Tuning an antibody against a PqqA binding protein

The target is a PqqA binding protein from Acetobacteraceae: MTPLTEQDSPGFTRGYRLQHDKVRDQWLIQAPERALIADPIAAIVLQLLDGKRSVASIIDELCSRFDAPRETIAHDVMALLSGLIEKRVLRL

The starting design is an antibody Fv: VH: QVQLQQPGTDLVKPGASVKLSCKASGYDFTMFIMHWVKQRPGQGLEWIGNIRPRRGETNQNEKFKNKATLTVDKSSSTAYMHLSSLTSEDSAVYYCAIYNPDNSYWGQGTTLTVSS VL: DIVMTQSQKFMSTSVGDRVSVTCKASQNVDSLYAWYQQKPGQSPKALIYSASIRSSGVPDRFTGSGSGTDFTLTISDVQSEDLTEYFCEQSYGYTTTFGGGTKLEIK

Modelled complex:
Amino acid sequence: MTPLTEQDSPGFTRGYRLQHDKVRDQWLIQAPERALIADPIAAIVLQLLDGKRSVASIIDELCSRFDAPRETIAHDVMALLSGLIEKRVLRL
Amino acid sequence: QVQLQQPGTDLVKPGASVKLSCKASGYDFTMFIMHWVKQRPGQGLEWIGNIRPRRGETNQNEKFKNKATLTVDKSSSTAYMHLSSLTSEDSAVYYCAIYNPDNSYWGQGTTLTVSS
Amino acid sequence: DIVMTQSQKFMSTSVGDRVSVTCKASQNVDSLYAWYQQKPGQSPKALIYSASIRSSGVPDRFTGSGSGTDFTLTISDVQSEDLTEYFCEQSYGYTTTFGGGTKLEIK
């Protein structure tokens, strides 16, 4: 399996999507037979996934908001997305 | 709750300098880049620059390179913009703003009047 | 510098209509652009960021589309409170520029 790169454009696997529970003010990853709660920072990253937007573009968007080194933001984003690809929540 | 508090008005004479403040609360001041924006009466928005609170690093619009100096005081969670050599062209509303993860937050703006 | 152009300074519409505000960038800004609403006497409010993502609390009738150089804010089912001013903004390359603004007025 090829490791995730910043040039990749991951998206949700079929049957998975991000949904906002407005009643509880939390973000959920809706799976075919369950729902998973996304933490607030993960939810921001996941909202940018459309299968066409590169990981580099997502990282650059976050860099325009947070006062943190790009290397730190890139590490955290890559770890999050790689983990979700491993769980088949996301796909390349 | 995120808030950016700015004084409502300031009246200054031509040729003077002024230091505008933006006091942040409700979030970690050092986490987000602080932006400053100018809006003259009846006109659009003009970006002045931004500042990274941790080290005080700035990016500025070249038009304001010799007009505005951006600083922060981390101990008081306050950003400052120093405007020098004021003229009537500097009469405007000045906003501070941040973009947190799911929204942007703007101060109410300081209306600066440079009266001759 | 990247110039953001809103070619129409004024647009007439009616409550219940569908209206589109356009913005053109002088070079490709990818998806690093936003839309702001500003009511008289108020600070700007972000509506759309990263091309198409609604900011928290923004009604579904506001949608953003386009990428690269041509961007559109579409308001479906226009409400009376929507008859105000809209600015596009880009943050490509860690600098920011705004469009000149488009005022939505009663037809």

Antibody residues carry H: or L: for the heavy or light chain, and target residues have no prefix. Numbering is sequential along each chain. All structures and outcomes here are computed predictions, not measurements.

The site centres on a helix bearing S57, E61 and R65, and the following loop with F66 and D67. The heavy chain holds R65 through D67 with backbone hydrogen bonds, packing and a salt bridge from H:R52 to D67. The light chain lies along the helix and reaches L48 and R53.

Would swapping the starting design for H:T30I + L:S31N + L:Y49R improve predicted binding? No, it's a lateral move, and the starting design stays. L:N31 rests against R53 where serine made a hydrogen bond, and H:I30 only grazes D67, as threonine did. L:R49 replaces tyrosine packing on R65 with a nearby positive charge. That looks unfavorable, so the contacts don't explain the even result.

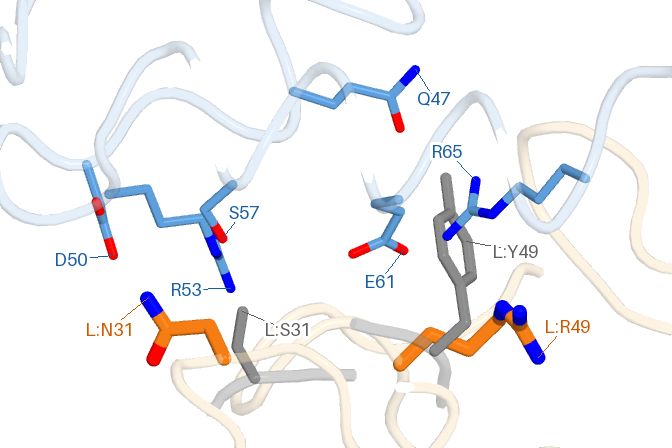
L:Y49R and L:S31N near R53, E61 and R65, with old side chains gray, new ones orange and target residues blue. The close-ups each come from a single predicted structure, whose polar contacts are dashed; the text counts only contacts that most of the models share.

What is the predicted effect of H:M31R + H:F32Y on binding? Negligible. Both CDR-H1 positions still pack against F66, and H:R31 keeps the backbone hydrogen bond with D67, which needs no particular side chain. Neither change is kept.

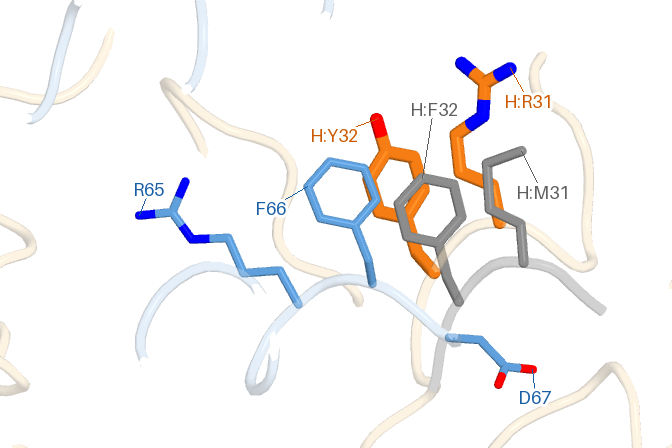
H:M31R and H:F32Y beside R65, F66 and D67.

Is H:M31L + H:N103P tolerated without loss of predicted affinity? Yes, and it even improves. H:L31 preserves methionine's contacts with F66 and D67, position H:103 has no stable contact before or after, and L:S31 loses its hydrogen bond to R53. The contacts don't account for the gain, though proline may stiffen CDR-H3. This mutant becomes the best design so far.

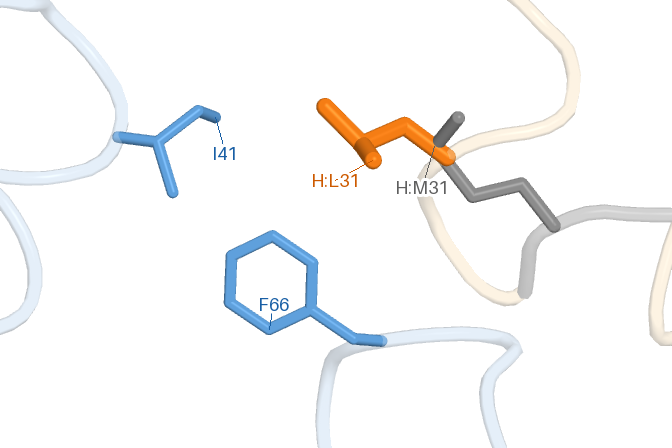
H:M31L with target residues I41 and F66.

Would dropping H:N100G + L:S31Y + L:S91T mean missing a better predicted binder? Yes, keep it: modelled binding is far better. H:N100 only brushed I44, whereas the glycine's backbone hydrogen-bonds to R65. L:Y31 lies against R53 where serine hardly reached the target, and L:S50 gains a hydrogen bond to R53. L:T91, like serine, just skims S64.

Glycine may let the loop turn toward R65, and an aromatic ring suits arginine's flat charged group, but the credit can't be divided. All three changes carry forward.

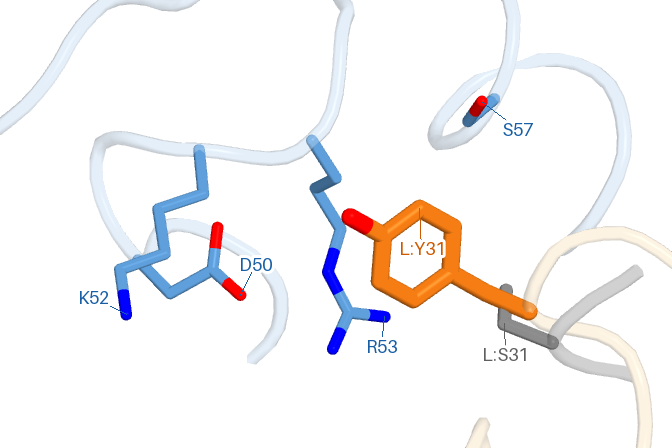
L:S31Y with D50, K52, R53 and S57.

Would replacing the best design so far with its H:G100R + L:S50L mutant help? No, it's a large predicted setback. The mutant has no reliable placement on the target, so only the old contacts offer clues. Leucine cannot reproduce the side-chain hydrogen bonds from L:S50 to R53 and E61, and arginine brings bulk and positive charge where H:G100 bonded to R65.

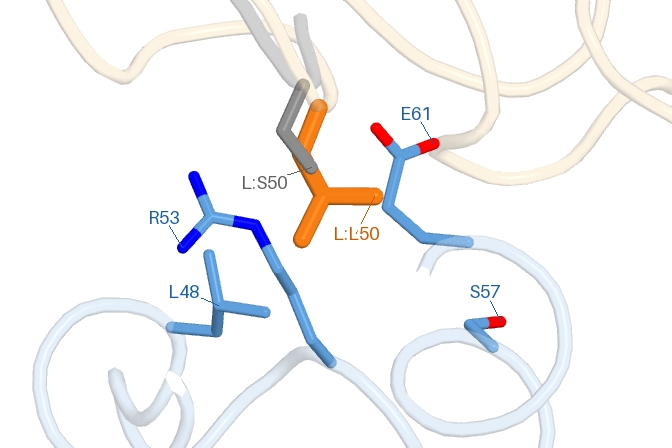
L:S50L among L48, R53, S57 and E61.

What word sums up predicted binding for H:T30D + H:F32V + L:D30G + L:L32R? Decline. H:V32 still meets F66 but no longer R65, and L:G30 gives up a hydrogen bond to S57. L:R32 trades packing on D60 for a bond to S64, while H:D30 stays at the fringe of D67. The new bond and the removal of a negative charge near D60 apparently don't cover the losses.

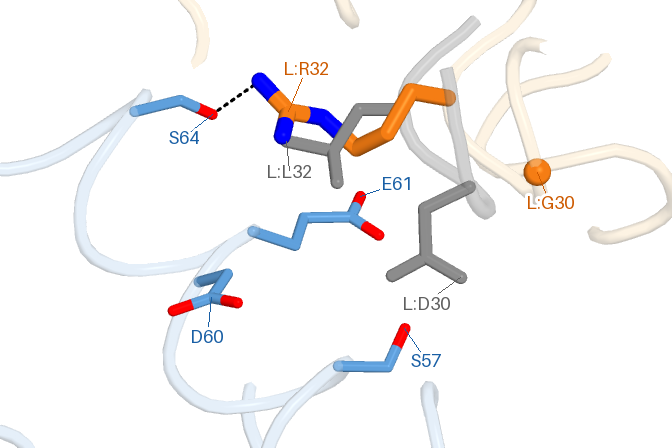
L:L32R and L:D30G beside S57, D60, E61 and S64.

Can the design take H:R52N + L:D30L + L:S52Y + L:S56T without losing affinity? No, predicted affinity falls sharply, and the new arrangement is too uncertain to read. Asparagine cannot form the H:R52 salt bridge to D67, and a leucine side chain cannot bond to S57 as L:D30 did. These are likelier causes than the two serines, which had little or no target contact.

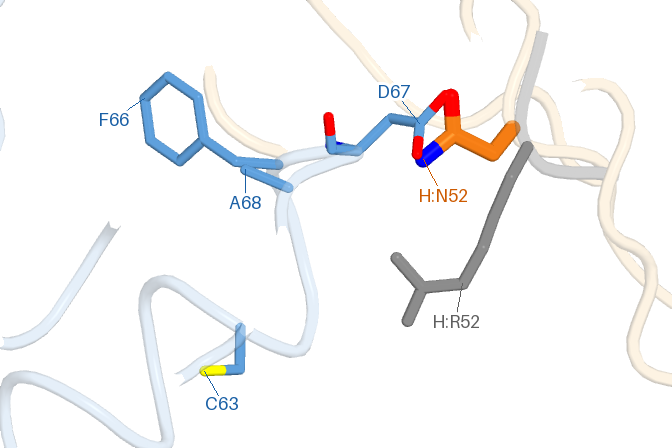
H:R52N near F66, D67 and A68, with the mutant laid onto the earlier design's pose.

Would leaving out H:I33E + H:P101Y cost us a better binder? No, drop it: computed binding is far worse, with no dependable pose. H:I33 sat against R65, F66 and D67, its backbone bonded to that of R65, so glutamate there plausibly repels D67. Tyrosine may also be too large for the spot where H:P101 met I44.

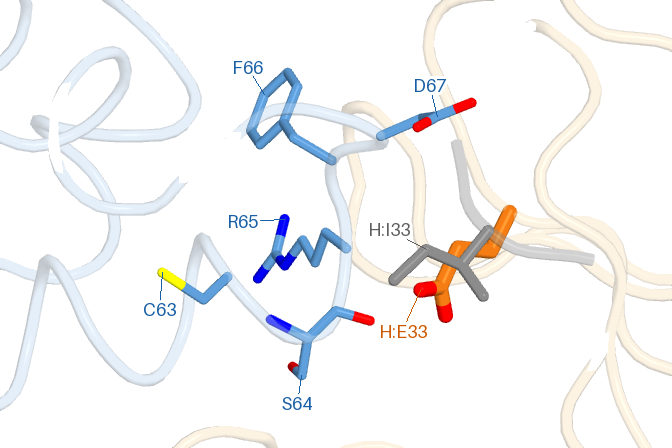
H:I33E beside the target stretch from C63 to D67.

Would switching to H:M34L + H:D102A + L:Y94G + L:T96S improve on the best design so far? Yes, it's a predicted improvement. None of the four old residues had a stable contact, and among the new ones only H:A102 grazes the target, at R65.

The effect seems indirect. L:Y33 gains packing on E61 and a hydrogen bond to R65, and the backbone bond to R65 passes from H:G100 to H:Y99. Meanwhile H:F32 lets go of R65, and L:L32 of D60. All four changes join the best design so far.

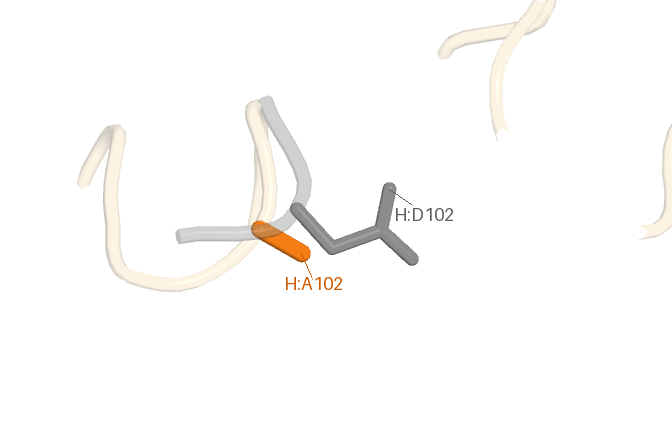
H:D102A, with no target residue close enough to draw.

What does H:Y99F + H:P101A + L:Y49S + L:I53Y bring for predicted binding? Decline, and a steep one. H:F99 loses tyrosine's hold on R65, and L:S49 loses both a hydrogen bond to Q47 and packing on L48. Position L:53 moves from L48 to Q47, while H:A101 remains marginal. L:S50 picks up a bond to R65, but L:Y33 loses its own. Uncovering the hydrophobic L48 and loosening R65 may both matter.

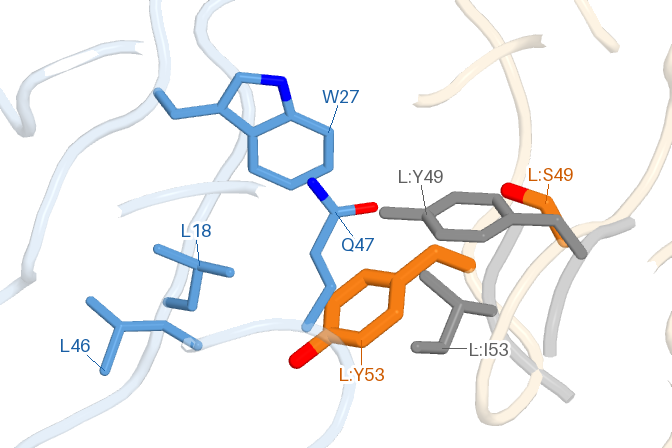
L:I53Y and L:Y49S near L18, W27, L46 and Q47, with the old binder laid onto the new pose.

Is L:S50D + L:S56A tolerated? No, much of the predicted affinity is lost. L:D50 makes salt bridges to R53 and R65, but also sits close to the negative E61, which serine hydrogen-bonded. L:A56 touches the target's H20 without serine's hydrogen bond, and the bonds from L:D30 to S57 and L:Y33 to R65 disappear. Among mixed charges, a small neutral hydroxyl may serve better than new salt bridges.

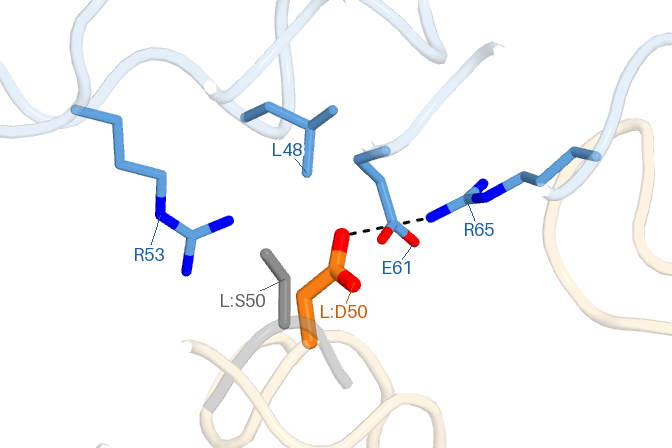
L:S50D among L48, R53, E61 and R65.

Would skipping H:L31I + H:F32V + H:P53G + H:G100P mean overlooking a better binder? No, predicted binding drops heavily. H:I31 keeps leucine's contacts, but H:V32 leaves F66 and H:G53 scarcely reaches D67. H:P100, like glycine, makes only glancing contact. The antibody shifts, and although H:P101 gains packing, H:I33 and H:Y99 lose their backbone bonds to R65. Exchanging prolines and glycines probably reshapes these loops.

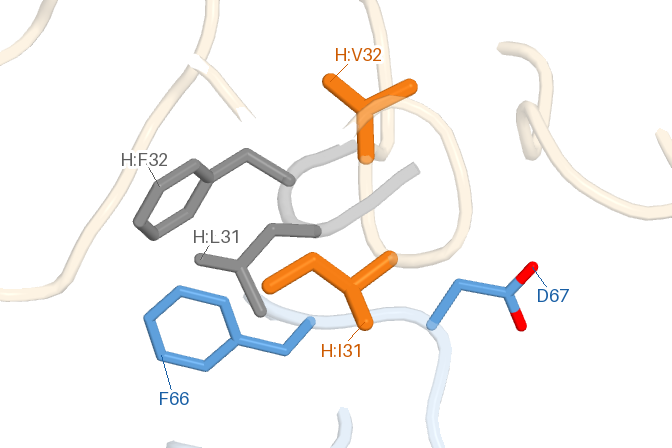
H:L31I and H:F32V near F66 and D67, with the old binder laid onto the new pose.

Would trading the best design so far for H:R52Q + L:S50R improve matters? No, it's a major predicted setback, and no trustworthy pose emerges. Glutamine lacks the charge that paired H:R52 with D67. Arginine at L:50 could pair with E61, but it may crowd the space where serine fitted and repel R53 and R65.

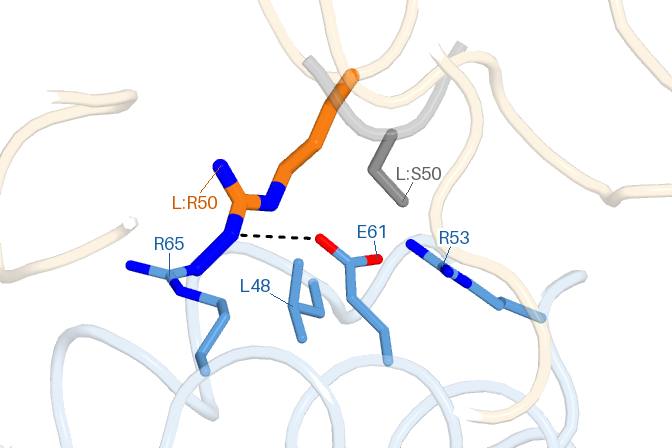
L:S50R with L48, R53, E61 and R65.

Which word describes the predicted binding consequence of L:I53P + L:S56N? Decline. L:N56 keeps the hydrogen bond to H20 and adds packing, so suspicion falls on L:P53, which gives up isoleucine's contact with L48. Proline may also distort CDR-L2, since nearby L:S50 loses its backbone bond to R53. The bond from L:Y33 to R65 goes too.

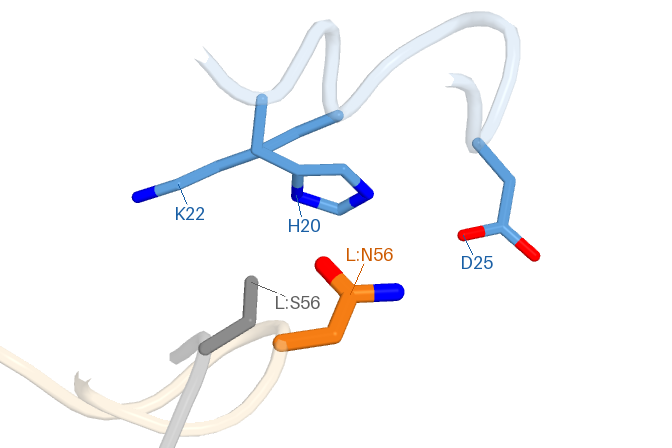
L:S56N near target residues H20, K22 and D25.

Does affinity survive H:Y99L + L:T91W? No, the predicted loss is large. H:L99 retains the backbone bond to R65 but not the ring's packing, and L:W91 presses on S64 where threonine made a hydrogen bond. H:F32 and H:P101 gain contacts, yet L:Y33 loses its grip on R65 and L:S50 a bond to R53. Tryptophan's bulk may disturb this polar network.

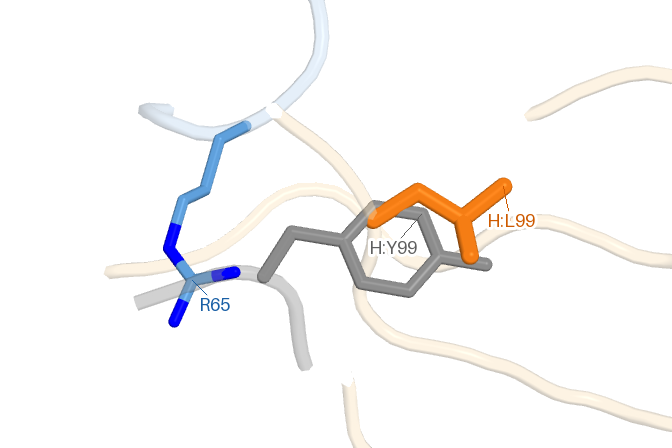
H:Y99L beside R65.

Would discarding H:F32Y + H:Y99K + L:D30T + L:Y31G mean missing a better binder? No, let it go: modelled binding declines. H:Y32 still meets F66, and L:T30 bonds to S57 through its backbone. But L:G31 has no ring to lay against R53 and S57, and H:K99 touches R65 without the backbone bond. L:Y33 also leaves E61 and R65, and new packing by H:P103 and L:L32 apparently cannot compensate.

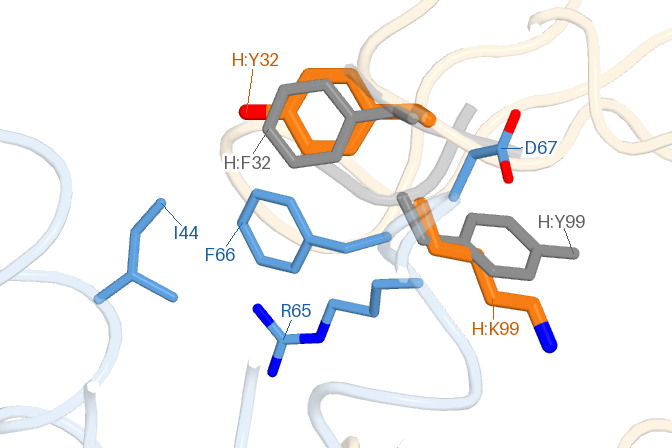
H:F32Y and H:Y99K with I44, R65, F66 and D67.

Would adopting H:F32I + H:P53N + H:Y99N + L:S56D improve the design? No, it's a severe predicted setback. H:N99 keeps tyrosine's contacts with R65, and H:G100 gains a backbone bond there, but H:I33 and L:Y33 lose their bonds to it. Both H:I32 and H:L31 come away from F66, H:N53 hardly meets D67, and L:D56 loses the bond to H20. The looser hold on F66 and D67 is a plausible contributor.

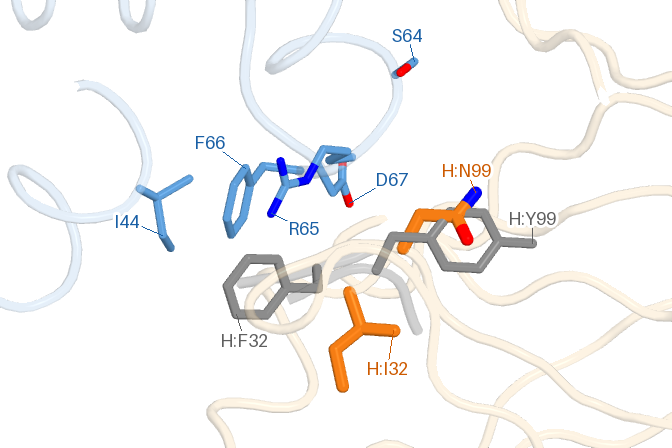
H:Y99N and H:F32I near S64, R65, F66 and D67.

The best design overall carries H:M31L + H:M34L + H:N100G + H:D102A + H:N103P and L:S31Y + L:S91T + L:Y94G + L:T96S. It is predicted to bind far better than the start, with a confidently modelled interface.

Its sequence is: VH: QVQLQQPGTDLVKPGASVKLSCKASGYDFTLFILHWVKQRPGQGLEWIGNIRPRRGETNQNEKFKNKATLTVDKSSSTAYMHLSSLTSEDSAVYYCAIYGPAPSYWGQGTTLTVSS VL: DIVMTQSQKFMSTSVGDRVSVTCKASQNVDYLYAWYQQKPGQSPKALIYSASIRSSGVPDRFTGSGSGTDFTLTISDVQSEDLTEYFCEQTYGGTSTFGGGTKLEIK

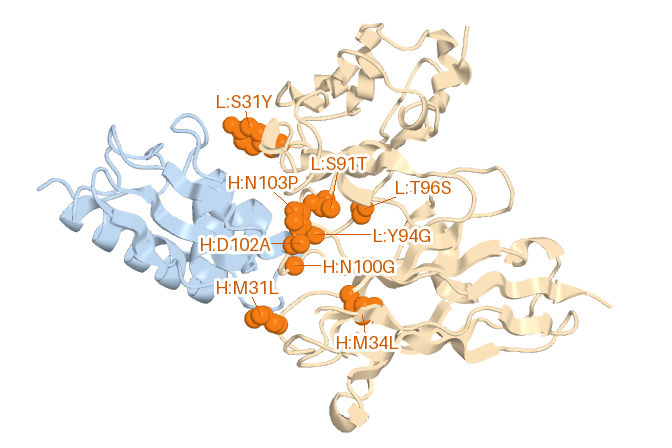
The final complex, with the target pale blue, the binder pale orange and side chains that differ from the start as orange spheres.

So what does this target want? Because changes came in groups, preferences at single positions are inferences. On the heavy chain, the predictions favor a close hold on R65, F66 and D67. That means an aromatic ring at H:32 against F66, hydrophobic H:I33 with its backbone bonded to R65, and H:R52, H:P53 and H:R54 around D67. H:Y99 and L:Y33 flank R65 with rings and hydrogen bonds, while H:31 accepts several side chains.

On the light chain, they favor tyrosine at L:31 against R53, a small neutral hydroxyl at L:50 between R53 and E61, and L:Y49 and L:I53 covering L48. Small polar residues at L:30, L:52, L:56 and L:91 supply hydrogen bonds to S57, R53, H20 and S64, respectively.

The predictions argue against removing the positive charge at H:52, shrinking the ring at H:32, replacing H:Y99, or putting bulk or charge at L:50. They favor keeping that core and adjusting its surroundings: every improved mutant includes a change at a CDR-H3 position that had little or no contact with the target.